# Swaps in a minibinder against a Mycobacteriaceae DUF732 protein

The target is a DUF732 domain-containing protein from Mycobacteriaceae.

Target sequence: MLGAPVAHADNVGYLVNVTVRPGYNFANADQALAYGYGVCDKIAAGRSYAQLVGDIKSDFNTSDEFQASYLISQSAQELCPAQIWQLRNSAAGYVGAPG

Starting binder: SNDDDGDGSYNNEAIIKLIDIIVYIIENYPVKEAIKYKKMVKKQLKKLGAKKKHAKLLRKIRKKLDDPELIKLIDELIEIAQ

This is the structural model for those sequences.
Amino acid sequence: MLGAPVAHADNVGYLVNVTVRPGYNFANADQALAYGYGVCDKIAAGRSYAQLVGDIKSDFNTSDEFQASYLISQSAQELCPAQIWQLRNSAAGYVGAPG
Amino acid sequence: SNDDDGDGSYNNEAIIKLIDIIVYIIENYPVKEAIKYKKMVKKQLKKLGAKKKHAKLLRKIRKKLDDPELIKLIDELIEIAQ
Repeated sequence: MLGAPVAHADNVGYLVNVTVRPGYNFANADQALAYGYGVCDKIAAGRSYAQLVGDIKSDFNTSDEFQASYLISQSAQELCPAQIWQLRNSAAGYVGAPG
Repeated sequence: SNDDDGDGSYNNEAIIKLIDIIVYIIENYPVKEAIKYKKMVKKQLKKLGAKKKHAKLLRKIRKKLDDPELIKLIDELIEIAQ
């Protein structure tokens, strides 16, 4: 890898962004981070964007597509940016239900 | 029973959790790194409508600090909430 190295995780950016959005209800910073790194692990294991949306809808008892997509994007973008293209490739053609 | 500002609207819960994140930042990052998030945290506290009761929590955090740059950060957050 040449030039800038793979971006390191930004735990604080993730925490601020997901904490100020209502509905996730993480009890503390450690639980919020564990969830986000869990999303990263699922991406690395080959879980698709659609599967991740389903996971979040189930975990948070929501049908809100943006609630799911936001948490996925914040997890990947802030905690595992090297995996963003894998995630985006799996999202090709995804059609979400309206809320 | 939950319409009063003192009884924990969703904004109050988010503000409390953000204050917990501020404590996490202070406890887990060097002062120089923690200060980089000052603008983000100030913006979010203002957007969420932080109030005098949240300033009270921030003052408790301030009492535990000895670094002047962290004290300045907390004082700026207290001003937003006050």

All structures and binding outcomes here are computed from models of the complex rather than measured.

## Variant 1: Y to I at position 29, Q to V at position 44

In the starting binder, our first incumbent, loop residue Y29 rests on target V12, and Q44 in helix 2 meets target V16. Swapping both is predicted to be damaging. The variant cannot be placed reliably on the target, leaving the cause open.

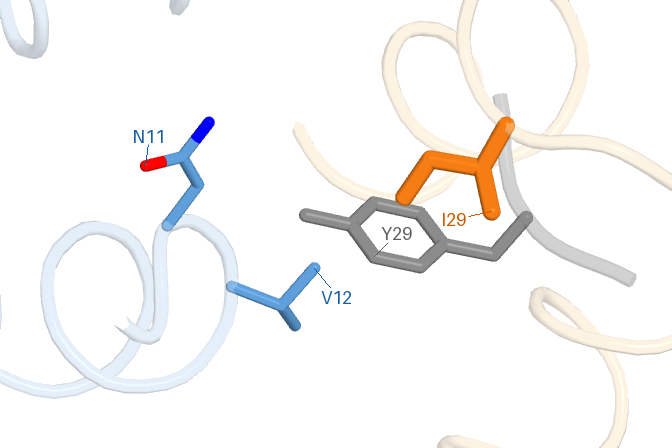
Y to I at position 29 near target N11 and V12, with the old side chain gray, the new one orange and target residues blue. The close-ups each come from a single predicted structure, whose polar contacts are dashed; a bond that most other predictions lack is treated as absent in the text.

## Variant 2: I to T at position 21, Y to L at position 29

Binder I21, in helix 1, lies against target L15, V16 and T19, while Y29 covers target V12. Predicted affinity falls. No dependable pose emerges, but a small polar threonine plausibly covers this mostly hydrophobic patch poorly.

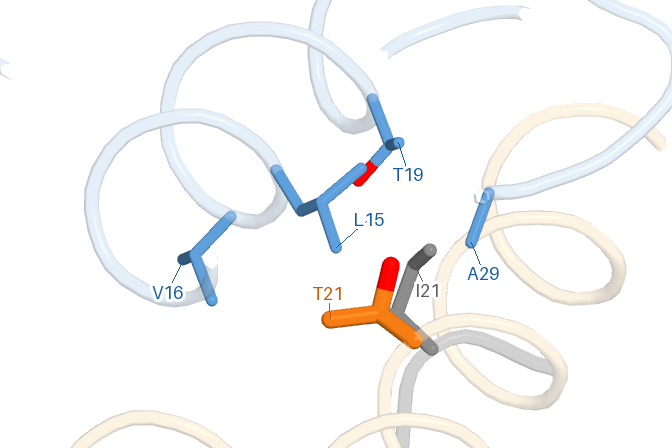
I to T at position 21, with target L15, V16, T19 and A29.

## Variant 3: V to A at position 41, Q to S at position 44

In binder helix 2, V41 has no lasting target contact and Q44 touches target V16. Shortening both is expected to hurt badly. The binding geometry is unresolved; lost reach at 44 or looser packing within the binder could contribute.

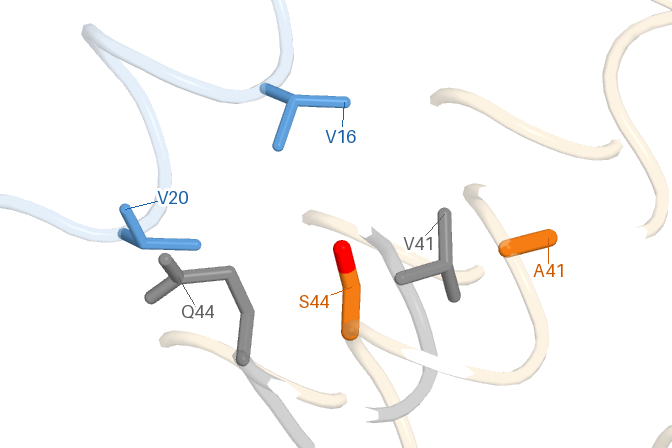
V to A at position 41 and Q to S at position 44, with target V16 and V20.

## Variant 4: Y to F at position 10, L to I at position 73

Binder Y10, in helix 1, leans on target P22, whereas L73 in helix 4 has no steady partner on the target. Predicted affinity rises sharply, and this becomes the incumbent.

F10 now spans target V20, R21 and P22, while I73 stays uninvolved. Dropping the hydroxyl probably lets the ring settle against valine, proline and the nonpolar stretch of arginine, though neither swap is tested alone.

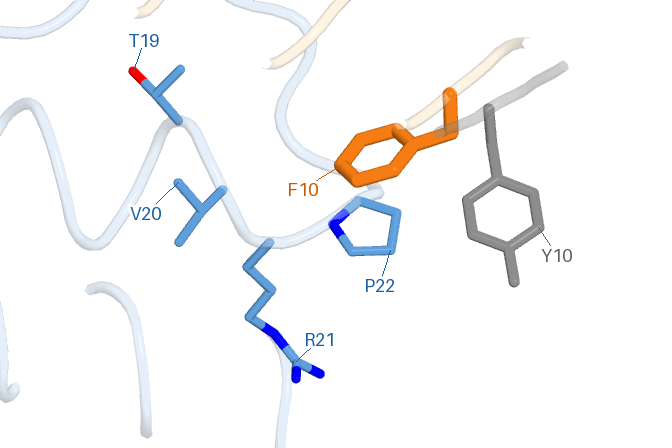
Y to F at position 10, with target T19, V20, R21 and P22.

## Variant 5: Y to F at position 29, L to H at position 48

Binder Y29 sits on target V12, and L48 in helix 2 grazes target V20. The pair is predicted to destabilize the complex greatly.

F29 keeps target V12. Binder H48 and L18 both engage target V20, which Q44 loses. Placing polar histidine against valine may be costly, but the contacts hardly explain so large a drop.

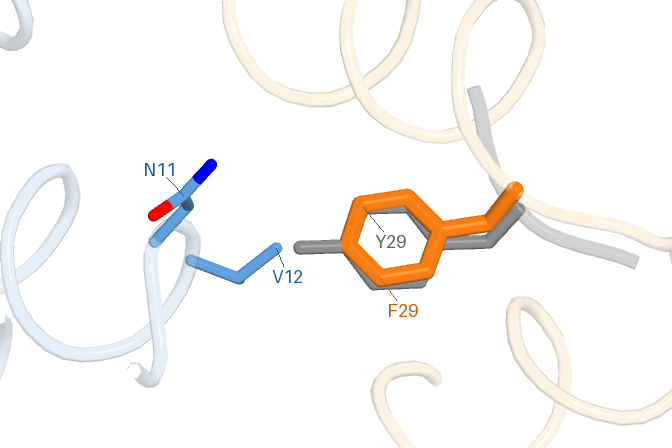
Y to F at position 29, beside target N11 and V12.

## Variant 6: F to W at position 10, L to R at position 18

Binder F10 covers target V20, R21 and P22; L18, also in helix 1, brushes target V16 and T19. These swaps are expected to reduce affinity severely. Without a trustworthy pose, I can only suggest that tryptophan is too bulky, or that arginine brings charge to a largely nonpolar surface.

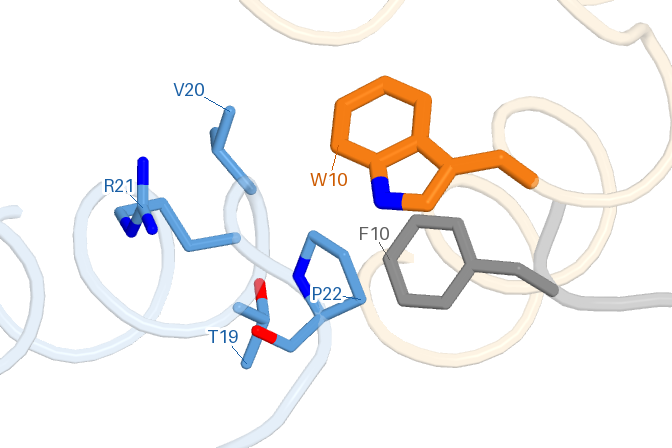
F to W at position 10, with target T19 through P22.

## Variant 7: Y to T at position 29, M to F at position 40

Binder Y29 contacts target V12, and M40 in helix 2 lies over target G13 and V16. The result is predicted to be very damaging. Its placement is uncertain. Threonine may fall short of the target, and a rigid ring may not fit where flexible methionine does.

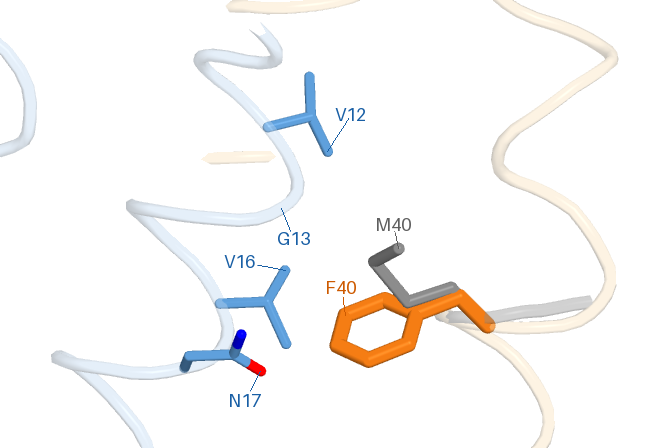
M to F at position 40, overlaid on the incumbent's pose, with target V12, G13, V16 and N17.

## Variant 8: F to M at position 10, Y to E at position 24

Binder F10 lies along target V20 through P22. Y24, in helix 1, hydrogen-bonds to target N11 and nestles against L15, A29 and L33. Predicted affinity falls steeply. No convincing arrangement is found, perhaps because two rings vanish and glutamate would face a hydrophobic patch.

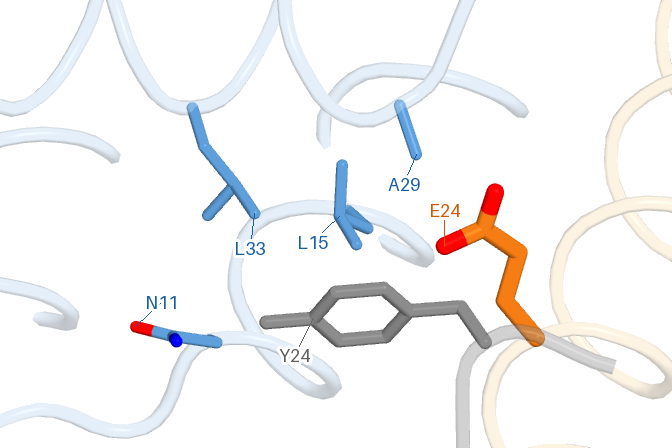
Y to E at position 24, with target N11, L15, A29 and L33.

## Variant 9: A to Y at position 14, Y to M at position 29

Binder A14, in helix 1, just reaches target T19, and Y29 meets target V12. This combination is expected to hurt a great deal. New contacts cannot be read reliably; crowding at 14 and losing the ring at 29 are both candidate causes.

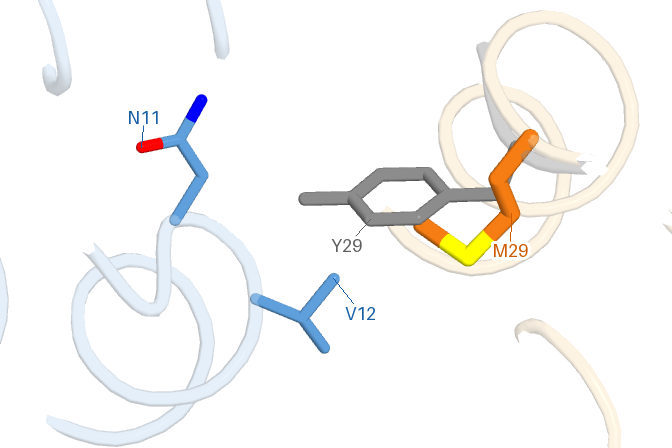
Y to M at position 29, overlaid on the incumbent's pose, with target N11 and V12.

## Variant 10: A to R at position 14, K to E at position 17

Binder A14 skims target T19, while K17, a helical turn away, hydrogen-bonds to the backbone of target F26. Together the swaps are predicted to destabilize the complex strongly.

R14 now occupies target V20 and P22, and F10 loses its whole patch. E17 only grazes target T19, with the hydrogen bond gone. Arginine seems to displace the ring, so a new contact may come at the price of a better one.

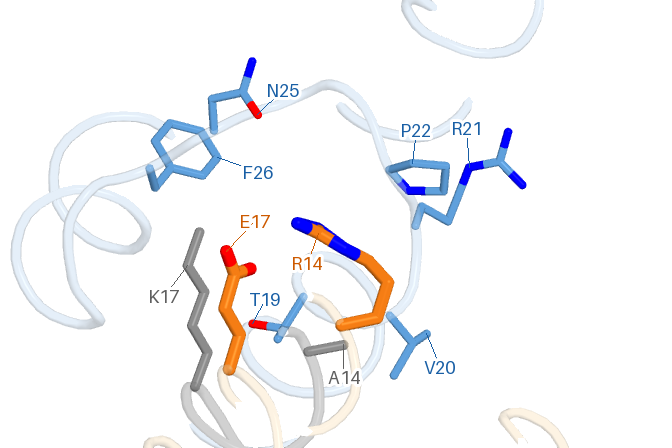
A to R at position 14 and K to E at position 17, with target T19 through P22, N25 and F26.

## Variant 11: Q to S at position 44, D to I at position 66

Binder Q44 reaches target V16 and V20; loop residue D66 makes no consistent target contact. The variant is expected to reduce affinity. S44 scarcely reaches either valine, and I66 gains no partner. Serine is probably too short, although an indirect effect from position 66 remains possible.

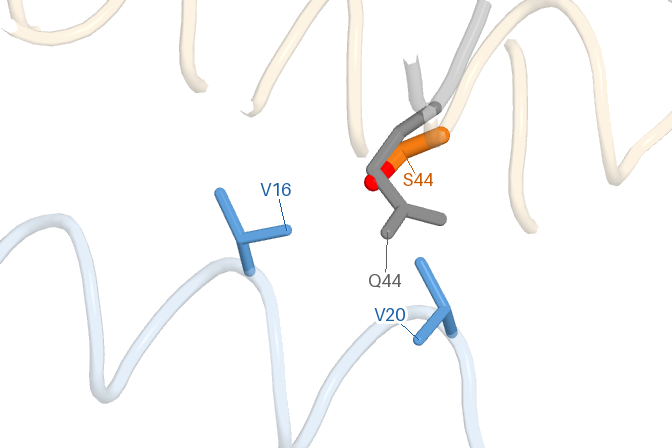
Q to S at position 44, with target V16 and V20.

## Variant 12: K to M at position 17, V to T at position 31

Binder K17 bonds to the backbone of target F26, and V31 in helix 2 has no regular target contact. The swaps are predicted to be advantageous, and both join the incumbent.

M17 lies against target T19 and N28, while T31 remains uninvolved. Binder D20 gains contact with target N28 and a hydrogen bond to the A29 backbone, and binder Q44 bonds to target T19. In exchange, binder F10 and Q44 lose target V20, and I21 loses target T19. An uncharged, flexible methionine may let helix 1 seat more favorably.

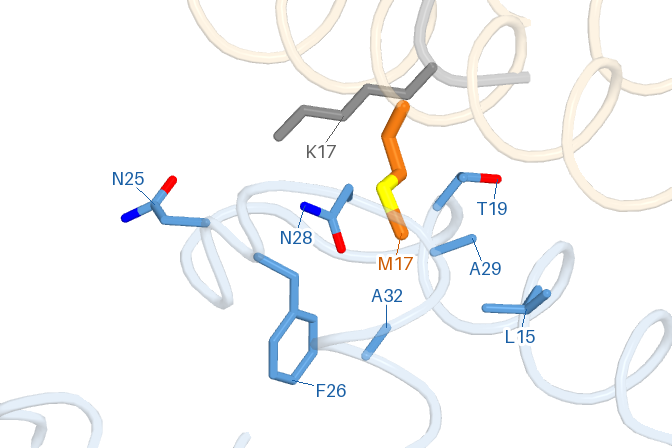
K to M at position 17, with target residues including T19, F26, N28 and A29.

## Variant 13: I to Q at position 21, Y to F at position 24

Binder I21 touches target L15 and V16, and Y24 bonds to target N11 while covering L15, A29 and L33. A large fall in predicted affinity follows. The pose is unreliable, but phenylalanine lacks the hydrogen-bonding hydroxyl and glutamine is polar for a hydrophobic site. Either could matter.

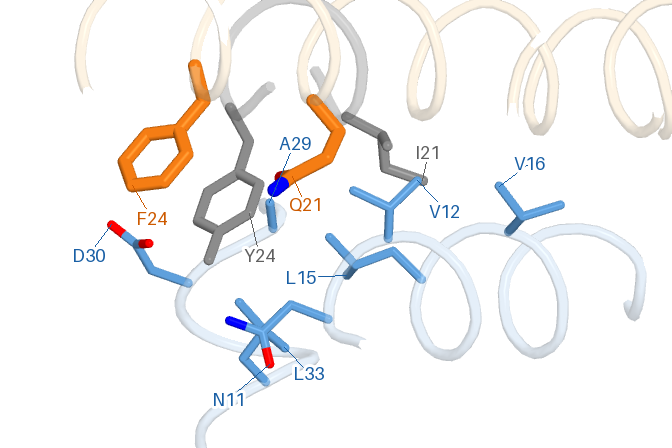
I to Q at position 21 and Y to F at position 24, with target residues including N11, L15, V16 and L33.

## Variant 14: M to L at position 17, I to Y at position 25

In binder helix 1, M17 meets target T19 and N28, and I25 rests on target V12. Changing both is predicted to be highly damaging. No clear binding mode results. Branched leucine may lack methionine's reach, or tyrosine may crowd the target valine.

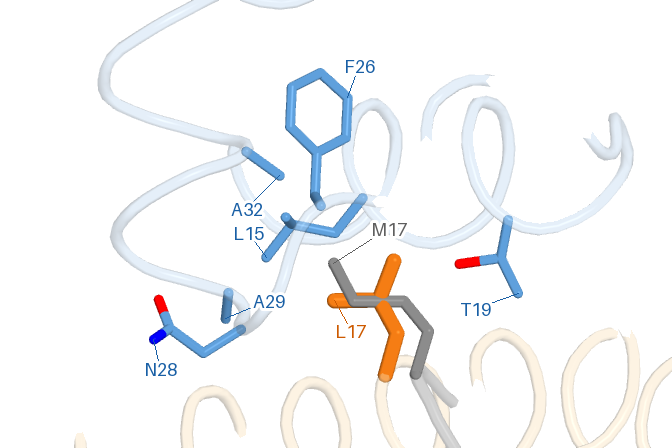
M to L at position 17, with target residues including L15, T19 and N28.

## Variant 15: E to K at position 13, K to L at position 38

Binder E13, in helix 1, lightly touches target N25; K38 in helix 2 has no stable target contact. This variant is expected to enhance affinity and becomes the incumbent.

Neither new side chain steadily touches the target. Instead, binder F10 regains target V20, and L18 and I21 engage target T19, while I21 loses target V16 and Q44 loses its hydrogen bond. The benefit looks indirect, and the contacts do not reveal which swap supplies it.

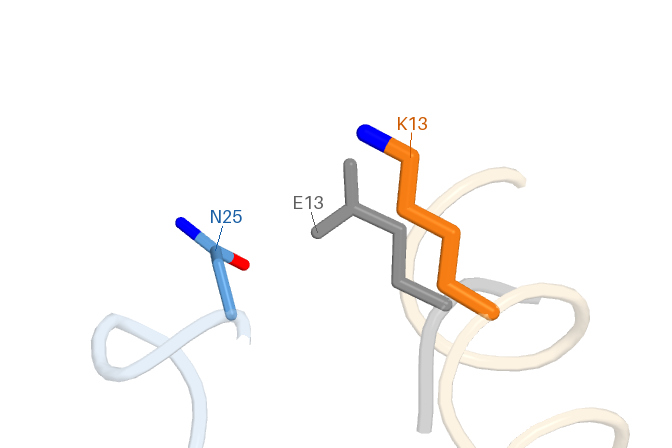
E to K at position 13, with target N25.

## Variant 16: A to T at position 14, Y to H at position 29

Binder A14 brushes target T19, and Y29 lies on target V12. The pair is expected to hurt, so the incumbent stays.

T14 engages target T19 and V20, and binder Y37 picks up target D10, but H29 only skims target N11 and V12. Poorer coverage by the smaller, more polar ring may outweigh those gains.

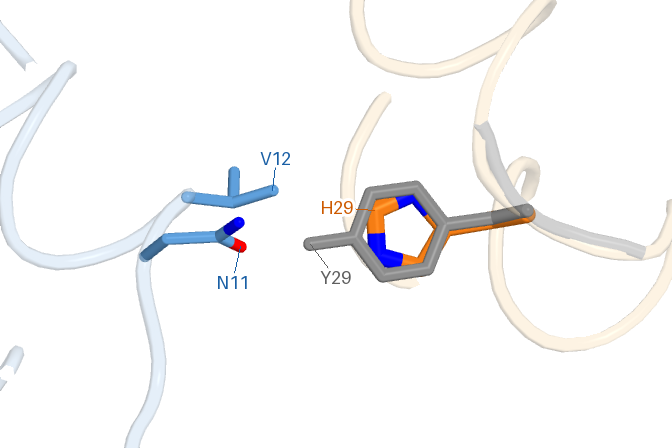
Y to H at position 29, near target N11 and V12.

## What this target wants from a binder

Variant 15 is the best overall, with predicted affinity far above the start. It carries F10, K13, M17, T31, L38 and I73.

Final binder: SNDDDGDGSFNNKAIIMLIDIIVYIIENYPTKEAIKYLKMVKKQLKKLGAKKKHAKLLRKIRKKLDDPELIKIIDELIEIAQ

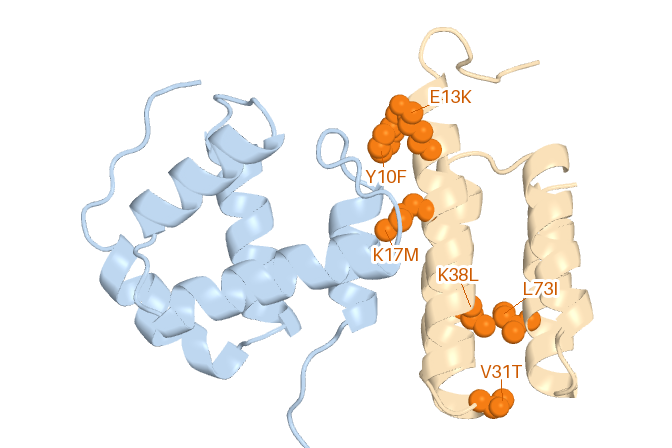
The final complex, with the target pale blue, the binder pale orange and side chains that differ from the start as orange spheres.

The predictions favor a largely hydrophobic face on binder helix 1: phenylalanine at 10 for target V20 through P22, methionine at 17 for target T19 and N28, and aliphatic residues at 18, 21 and 25 along target T19, L15 and V12. Binder D20 adds a hydrogen bond to the target A29 backbone, and Y24 bonds to target N11 while covering L15, A29 and L33.

Beyond that helix, the favored design keeps tyrosines at 29 and 37 against target V12, and glutamine at 44 to reach target V16 and V20. Every variant replacing binder Y29 or Q44 is predicted to be damaging.

The models argue against polar residues at 21, charge at 18 or 24, bulk at 14 and shortening at 44. Since swaps always come in pairs, each of these single-position preferences remains an inference.